Researcher: How does a small helical binder cover a surface that mixes greasy patches with charged side chains, when burying a charge without a partner is costly? The target is a thioredoxin family protein from Enterococcus.

Target sequence: MLSEKTDLENTEAFNKESVKDLRKLSTKDINGKDFTSKDFEKYDLTMVNVFATWCTACVKEIPDLVEVQNEMKSKGVNIVGVVTDPVDDNGENKEAIEKSKLIHEKTKASYPFLMPDKTNFNGRLNGIQAMPETFFVDSNGETKVVLDKAIRICMECIGIG

Starting minibinder: SEEEIVKELFIIFSEAYKKLLKKRPNSPLVKRLKRYLLEIKDKYGDEFKEELPEEWKEFEKIL

Computed backbone of the complex, before any changes:
Amino acid sequence: MLSEKTDLENTEAFNKESVKDLRKLSTKDINGKDFTSKDFEKYDLTMVNVFATWCTACVKEIPDLVEVQNEMKSKGVNIVGVVTDPVDDNGENKEAIEKSKLIHEKTKASYPFLMPDKTNFNGRLNGIQAMPETFFVDSNGETKVVLDKAIRICMECIGIG
Amino acid sequence: SEEEIVKELFIIFSEAYKKLLKKRPNSPLVKRLKRYLLEIKDKYGDEFKEELPEEWKEFEKIL
Repeated sequence: MLSEKTDLENTEAFNKESVKDLRKLSTKDINGKDFTSKDFEKYDLTMVNVFATWCTACVKEIPDLVEVQNEMKSKGVNIVGVVTDPVDDNGENKEAIEKSKLIHEKTKASYPFLMPDKTNFNGRLNGIQAMPETFFVDSNGETKVVLDKAIRICMECIGIG
Repeated sequence: SEEEIVKELFIIFSEAYKKLLKKRPNSPLVKRLKRYLLEIKDKYGDEFKEELPEEWKEFEKIL
């Protein structure tokens, strides 16, 4: 290992846990309200549910998540959604944002639908091939690798080739 | 610690699974919660059976 350890670690970006932490997250929900890493501090865990408006199974889950949300929150586990199609390579997609707002209203979701920030959640959202995808963030903003088999959903069901 | 996190999740997911299974057994969330609970059982079952006997007993009834 060379004497420039800090630069090498940044260049290689090989530490799986540190590459995907959200300690510096700053994003907005679909209504433009700020959501930052400070919002993780209020709970033991935040369950981040990644979906898209075109994912029928993802949207179908939301009312059931809403139904159990208060019990989970009272035990220290918050829920947020991340809806990915409102932000694409061309910037914000207004049609997808409006669809996301309609979904939020119809499901009566009491948790925010966050949009990807410009870092794509420090890379955590890169390369998602299956939806819905879920991951957990602790109060410090660190992503937790728990239940790693179960959080992978049936890839045949969503057409991943 | 990871074990404390998973113990908390086991309690929460078991209650959610039980509630939703009764109301909407075909929900995608019910299927997903079952997968979470089965992984917890596989990795931590002996430990949680001892530490959380009542929760474990209820969980086994609904699998």

Modeller: All structures and outcomes here are computed, and none is measured. Each design is compared with the incumbent, the best so far. Mutations are always in the binder.

Researcher: What does I5W+E8W do? In helix 1, I5 touches the target's L45 and K144, while E8 meets V77 near the like-charged D44.

Modeller: It is disfavored by the calculation. W5 keeps the same partners and W8 spreads over target D44, L45, G76 and V77, but binder I12 loses V77. The bulky rings may crowd this end.

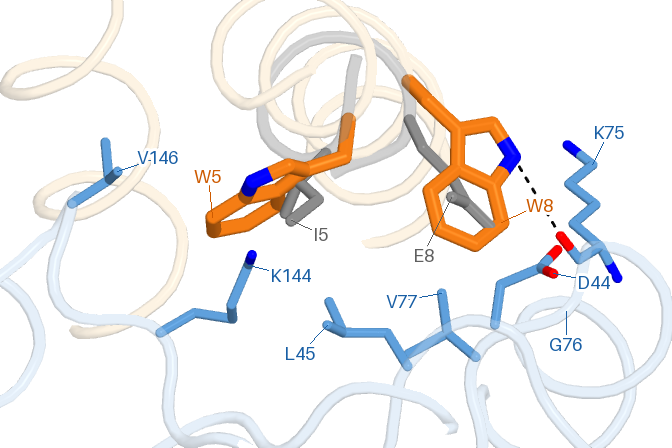
I5W+E8W near target D44, L45, V77 and K144, with old side chains gray, new ones orange and target residues blue. Throughout, dashed lines are the polar contacts of just the one model drawn; the text follows the consensus of the predictions, so the two can differ.

Researcher: And I5V+K23R? Besides I5's contacts, this affects K23, which lies against target E67 in a salt bridge.

Modeller: The design is inferior by the score. V5 no longer reaches K144, and R23 keeps the bridge without the packing. Either loss could matter.

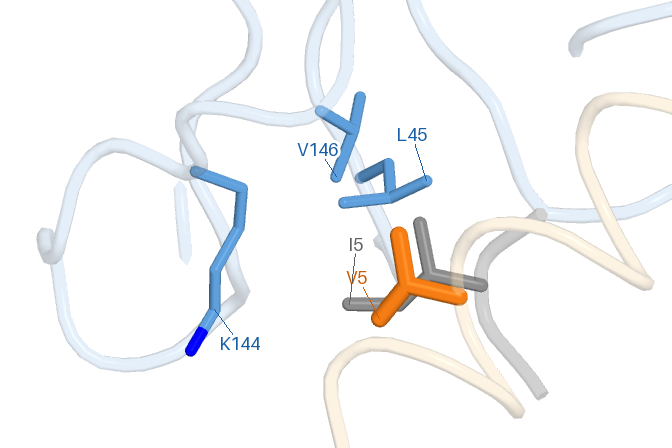
I5V beside target L45, K144 and V146.

Researcher: V6 rests on target V146. What about V6A?

Modeller: The score is essentially unchanged. Alanine only grazes V146, while binder K43 gains a hydrogen bond to that residue's backbone. The valine contact seems dispensable.

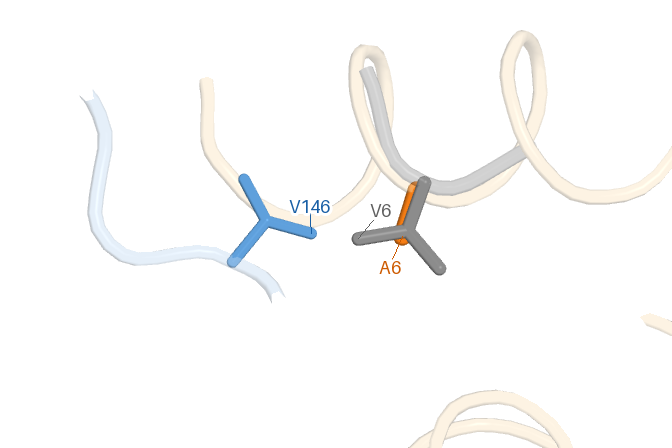
V6A beside target V146.

Researcher: What about S27N+P28D? S27, in the loop, hydrogen-bonds to target D64, and P28, in helix 2, touches K60 and E61.

Modeller: This is expected to be a much weaker binder. N27 keeps the hydrogen bond, but D28 has no lasting partner, and binder L20 and R24 lose packing against D64. Replacing a rigid proline with an acid near E61 may unsettle the turn, though the mutations aren't separated.

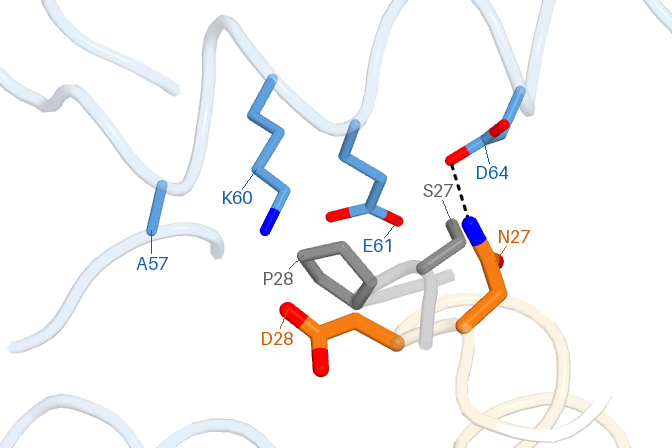
S27N+P28D near target A57, K60, E61 and D64.

Researcher: How does A16N+R32H fare? A16 sits against target V68. R32 hydrogen-bonds to N49 and T134 and forms a salt bridge with E61.

Modeller: The calculation disfavors it. N16 keeps V68 and adds a hydrogen bond to E71. H32 hydrogen-bonds to E61 and touches P132, but the arginine's wider network is gone, plausibly outweighing the gains.

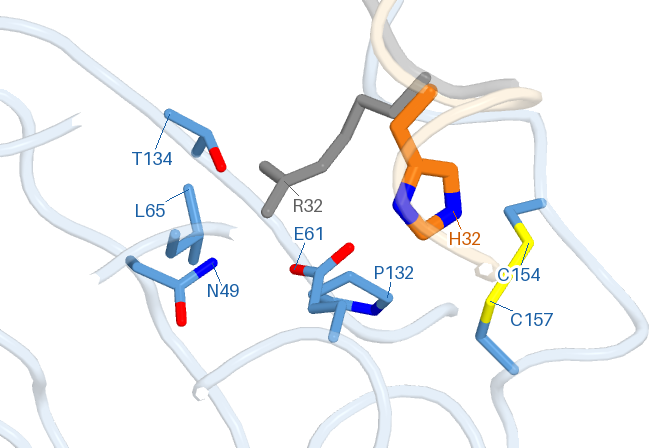
R32H near target N49, E61, P132 and T134.

Researcher: E39 lies along a target loop, touching L147 and hydrogen-bonding to the backbone of D148, K149 and A150. What happens with E39D?

Modeller: A weaker binder is expected. D39 merely brushes L147 and K149, and the hydrogen bonds vanish. The charge is the same, so the shorter reach is the likely cause.

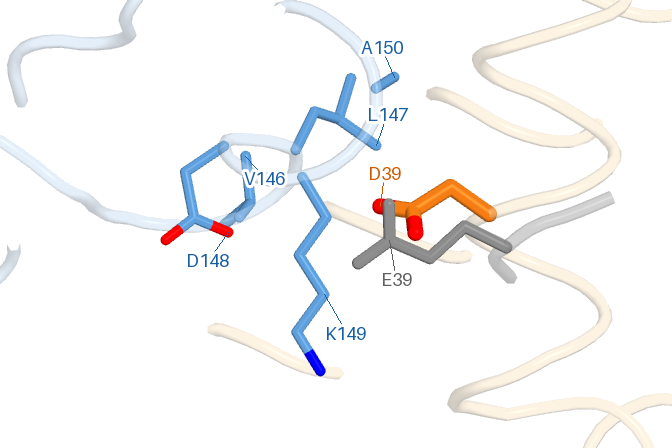
E39D beside target residues V146 to A150.

Researcher: And I5R+A16K, changing the nonpolar residues against target L45 and K144, and against V68?

Modeller: It is far inferior by the score. R5 sits near the like-charged K144. K16 forms salt bridges with D64 and E67, but binder K23 loses its own to E67. Repulsion and competition for a partner may both contribute.

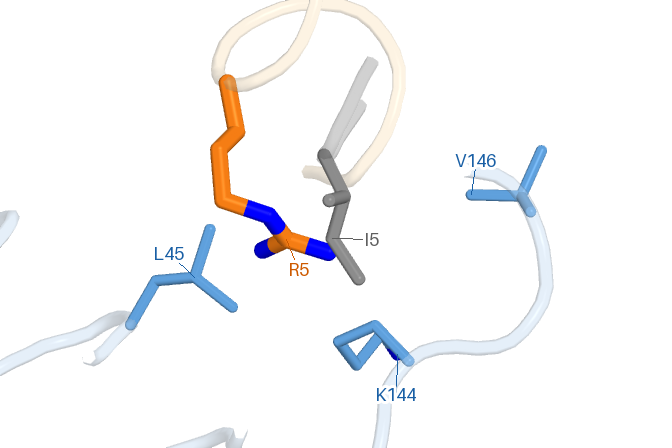
I5R near target L45, K144 and V146.

Researcher: K19 and K23 both touch target E67, the latter with a salt bridge. What does K19E+K23L give?

Modeller: The calculation strongly disfavors it. The binder cannot be placed reliably, so new contacts are unknown. Removing positive charge and adding an acid beside an acidic helix is a plausible cause.

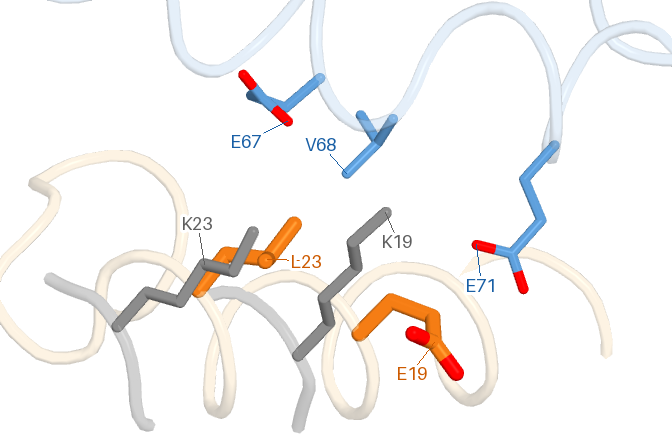
K19E+K23L with target E67, V68 and E71.

Researcher: What about K31F+F48I? Both are in helix 2, and neither old residue consistently touches the target.

Modeller: This one is favored by the calculation and becomes the incumbent. F31 reaches target I158 and I160, binder R35 gains I153, and I48 stays off the interface. Covering more hydrophobic surface probably helps, although F48I could contribute within the binder.

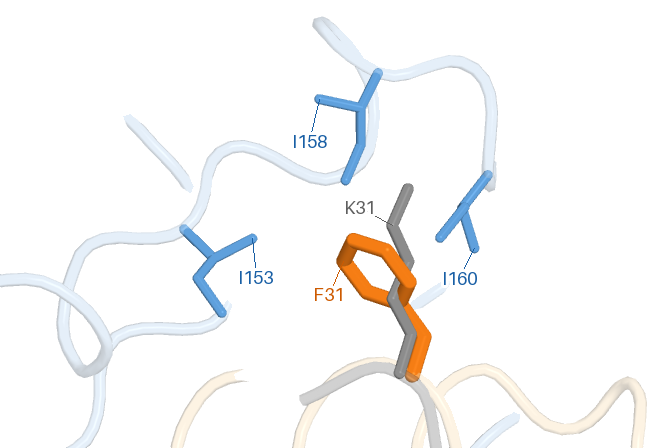
K31F near target I153, I158 and I160.

Researcher: L29 now rests against target D64 and L65. How about L29Y?

Modeller: Predicted binding is much weaker. Tyrosine also touches E61 and V68, but binder L20 loses V68, and P28 loses A57 and K60. The ring seems too large, displacing its neighbours.

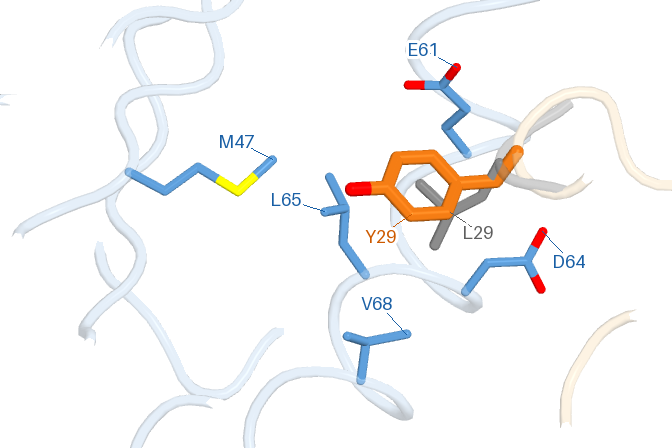
L29Y among target M47, E61, D64, L65 and V68.

Researcher: And V6M+F31V? V6 now only skims target V146, and F31 covers I158 and I160.

Modeller: The pair is inferior by the score. M6 reaches V146 and L147, while V31 falls out of contact. That fits a useful role for the phenylalanine, without isolating it.

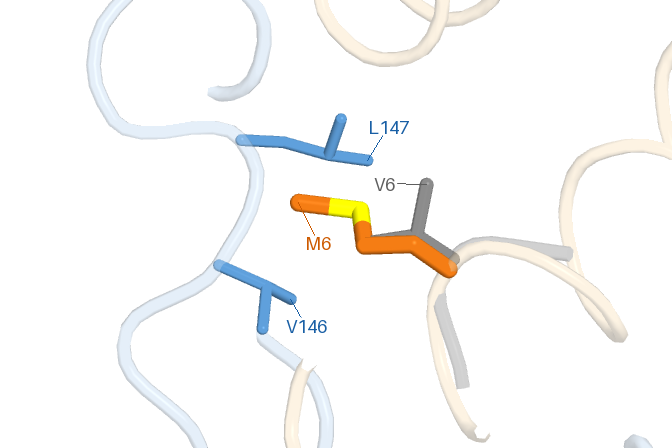
V6M beside target V146 and L147.

Researcher: What does E8I do, replacing the glutamate against target V77 and near D44?

Modeller: It is expected to be a stronger binder, and takes over as the incumbent. I8 makes only glancing contact with K75 and V77, so relief of repulsion from D44 is likelier than new packing. The earlier W8 also removed that charge, but was bulkier and came with I5W.

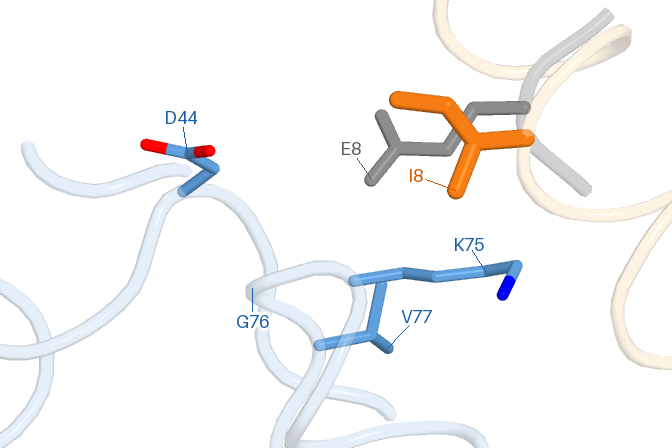
E8I near target D44, K75, G76 and V77.

Researcher: R35 leans on target I153. What about R35M?

Modeller: That is disfavored by the calculation. M35 makes no persistent contact. Arginine's long side chain apparently supplies packing that methionine doesn't reproduce, despite being more hydrophobic.

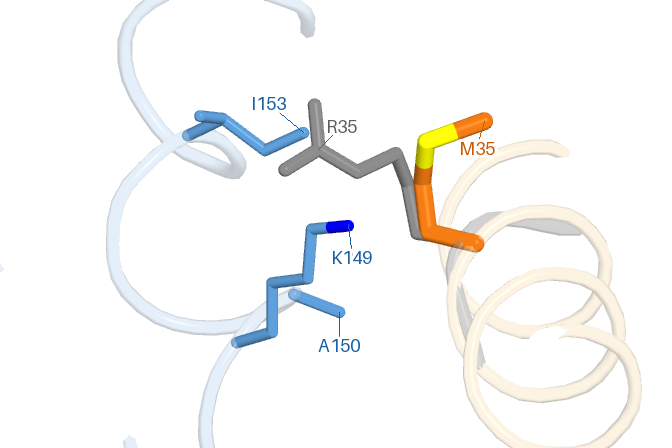
R35M near target K149, A150 and I153.

Researcher: Y36 now hydrogen-bonds to target T134 and touches L147, A150 and I151. And Y36F?

Modeller: By the score it is about level, so the incumbent stays. F36 lies against T134, L147 and A150 without the hydrogen bond, suggesting the hydroxyl adds little.

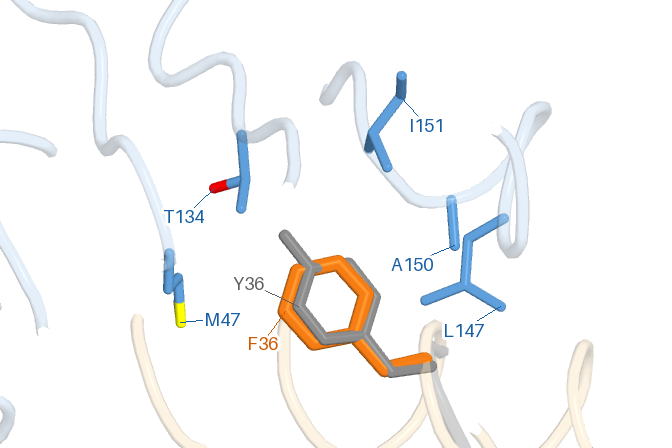
Y36F among target T134, L147, A150 and I151.

Researcher: What about R32H alone? R32 still bonds to target N49, T134 and E61, and also touches P132.

Modeller: It is expected to bind more weakly. Histidine hydrogen-bonds to E61 and touches P132, I151 and I153, but loses the salt bridge and the bonds to N49 and T134. Extra packing apparently cannot replace that polar network.

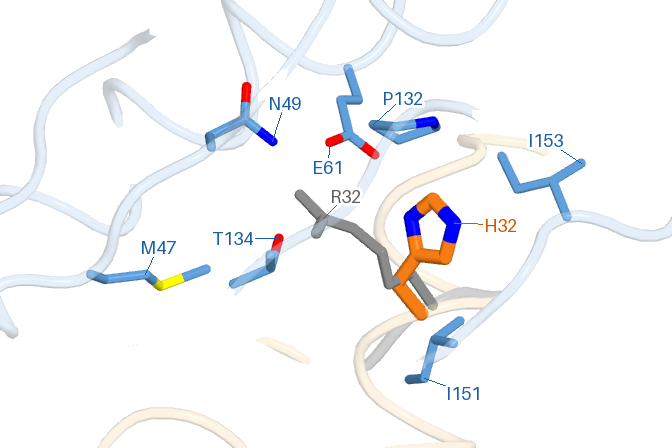
R32H among target N49, E61, P132, T134, I151 and I153.

Researcher: How does I5A+L29V fare? I5 touches target L45 and K144, and L29 meets E61, D64 and L65.

Modeller: The design is heavily disfavored by the calculation. A5 retains only L45. V29 keeps its partners, but binder P28 loses A57 and K60. Smaller side chains may fit loosely, and valine suits helices poorly, but the blame can't be divided.

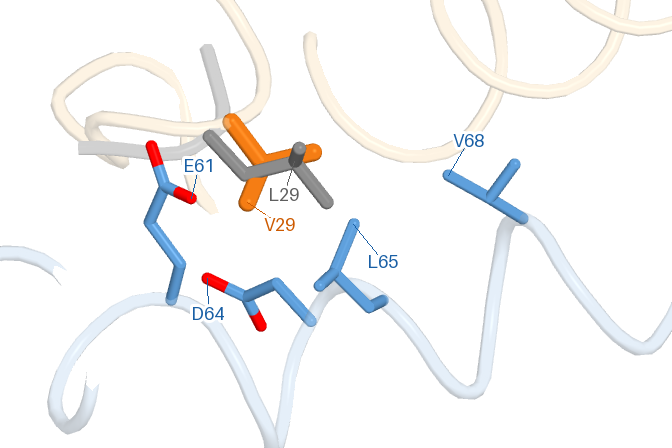
L29V near target E61, D64, L65 and V68.

Researcher: In the loop, R24 lies against target D64 in a salt bridge. What does R24Q do?

Modeller: It comes out inferior by the score. Glutamine keeps the packing but not the bridge, which points to the charge as the useful feature.

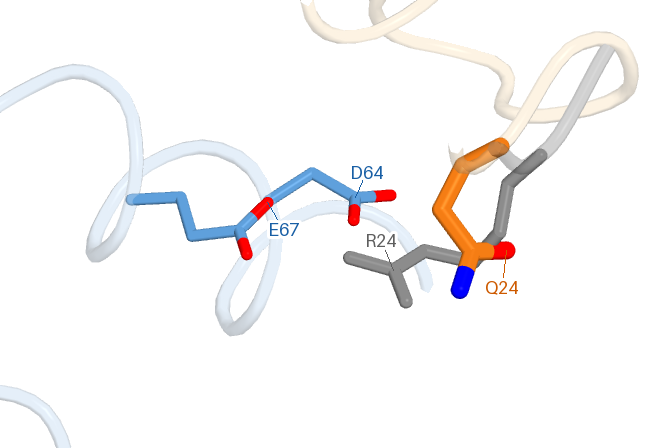
R24Q near target D64 and E67.

Researcher: And E15D+E47D? Neither glutamate has a stable target partner in the incumbent.

Modeller: The calculation finds little difference, and the incumbent stays. D15 sits near the like-charged target E71, while D47 remains off the interface. Both appear peripheral enough to tolerate shortening.

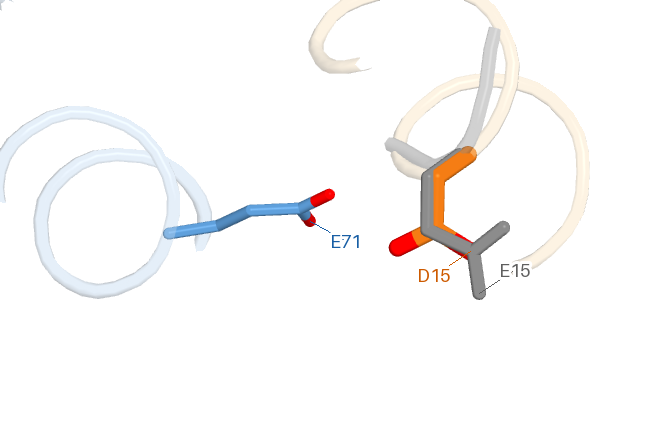
E15D near target E71.

Researcher: Which design is best overall?

Modeller: The one carrying E8I+K31F+F48I, which is far superior to the start by the score and has a confidently predicted interface.

Its sequence: SEEEIVKILFIIFSEAYKKLLKKRPNSPLVFRLKRYLLEIKDKYGDEIKEELPEEWKEFEKIL

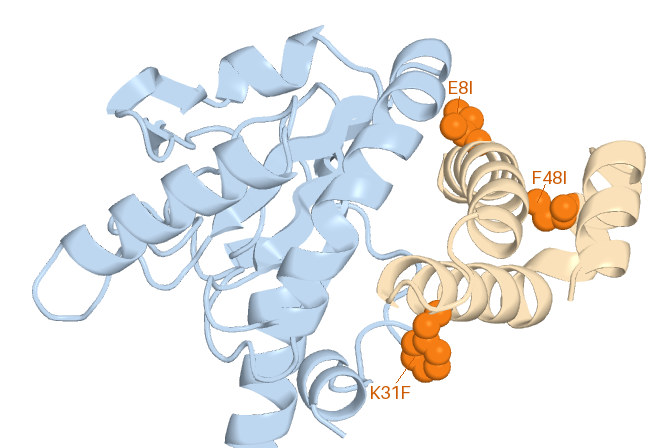
The final complex, with the target pale blue, the binder pale orange and side chains that differ from the start as orange spheres.

Researcher: So what does this target want from a binder?

Modeller: The predictions favor positive charge facing its acidic helix: binder R24 against D64, probably K23 against E67, and R32 linking E61 to N49 and T134. E39 needs its full length to reach the backbone from target D148 to A150.

They also favor well-fitted packing: leucine at binder position 29, arginine at 35 against I153, and probably phenylalanine at 31 by I153 and I158. Position 36 accepts tyrosine or phenylalanine, and isoleucine beats glutamate at 8, near target D44. Binder L9, I12, F13 and I40 supply further nonpolar contacts, but remain untested. I5, A16 and the S27 and P28 turn are best kept, though they change only in paired mutations.

Avoid like charges near target D44 or E67, an oversized ring at binder position 29, and trading salt bridges or backbone hydrogen bonds for packing alone.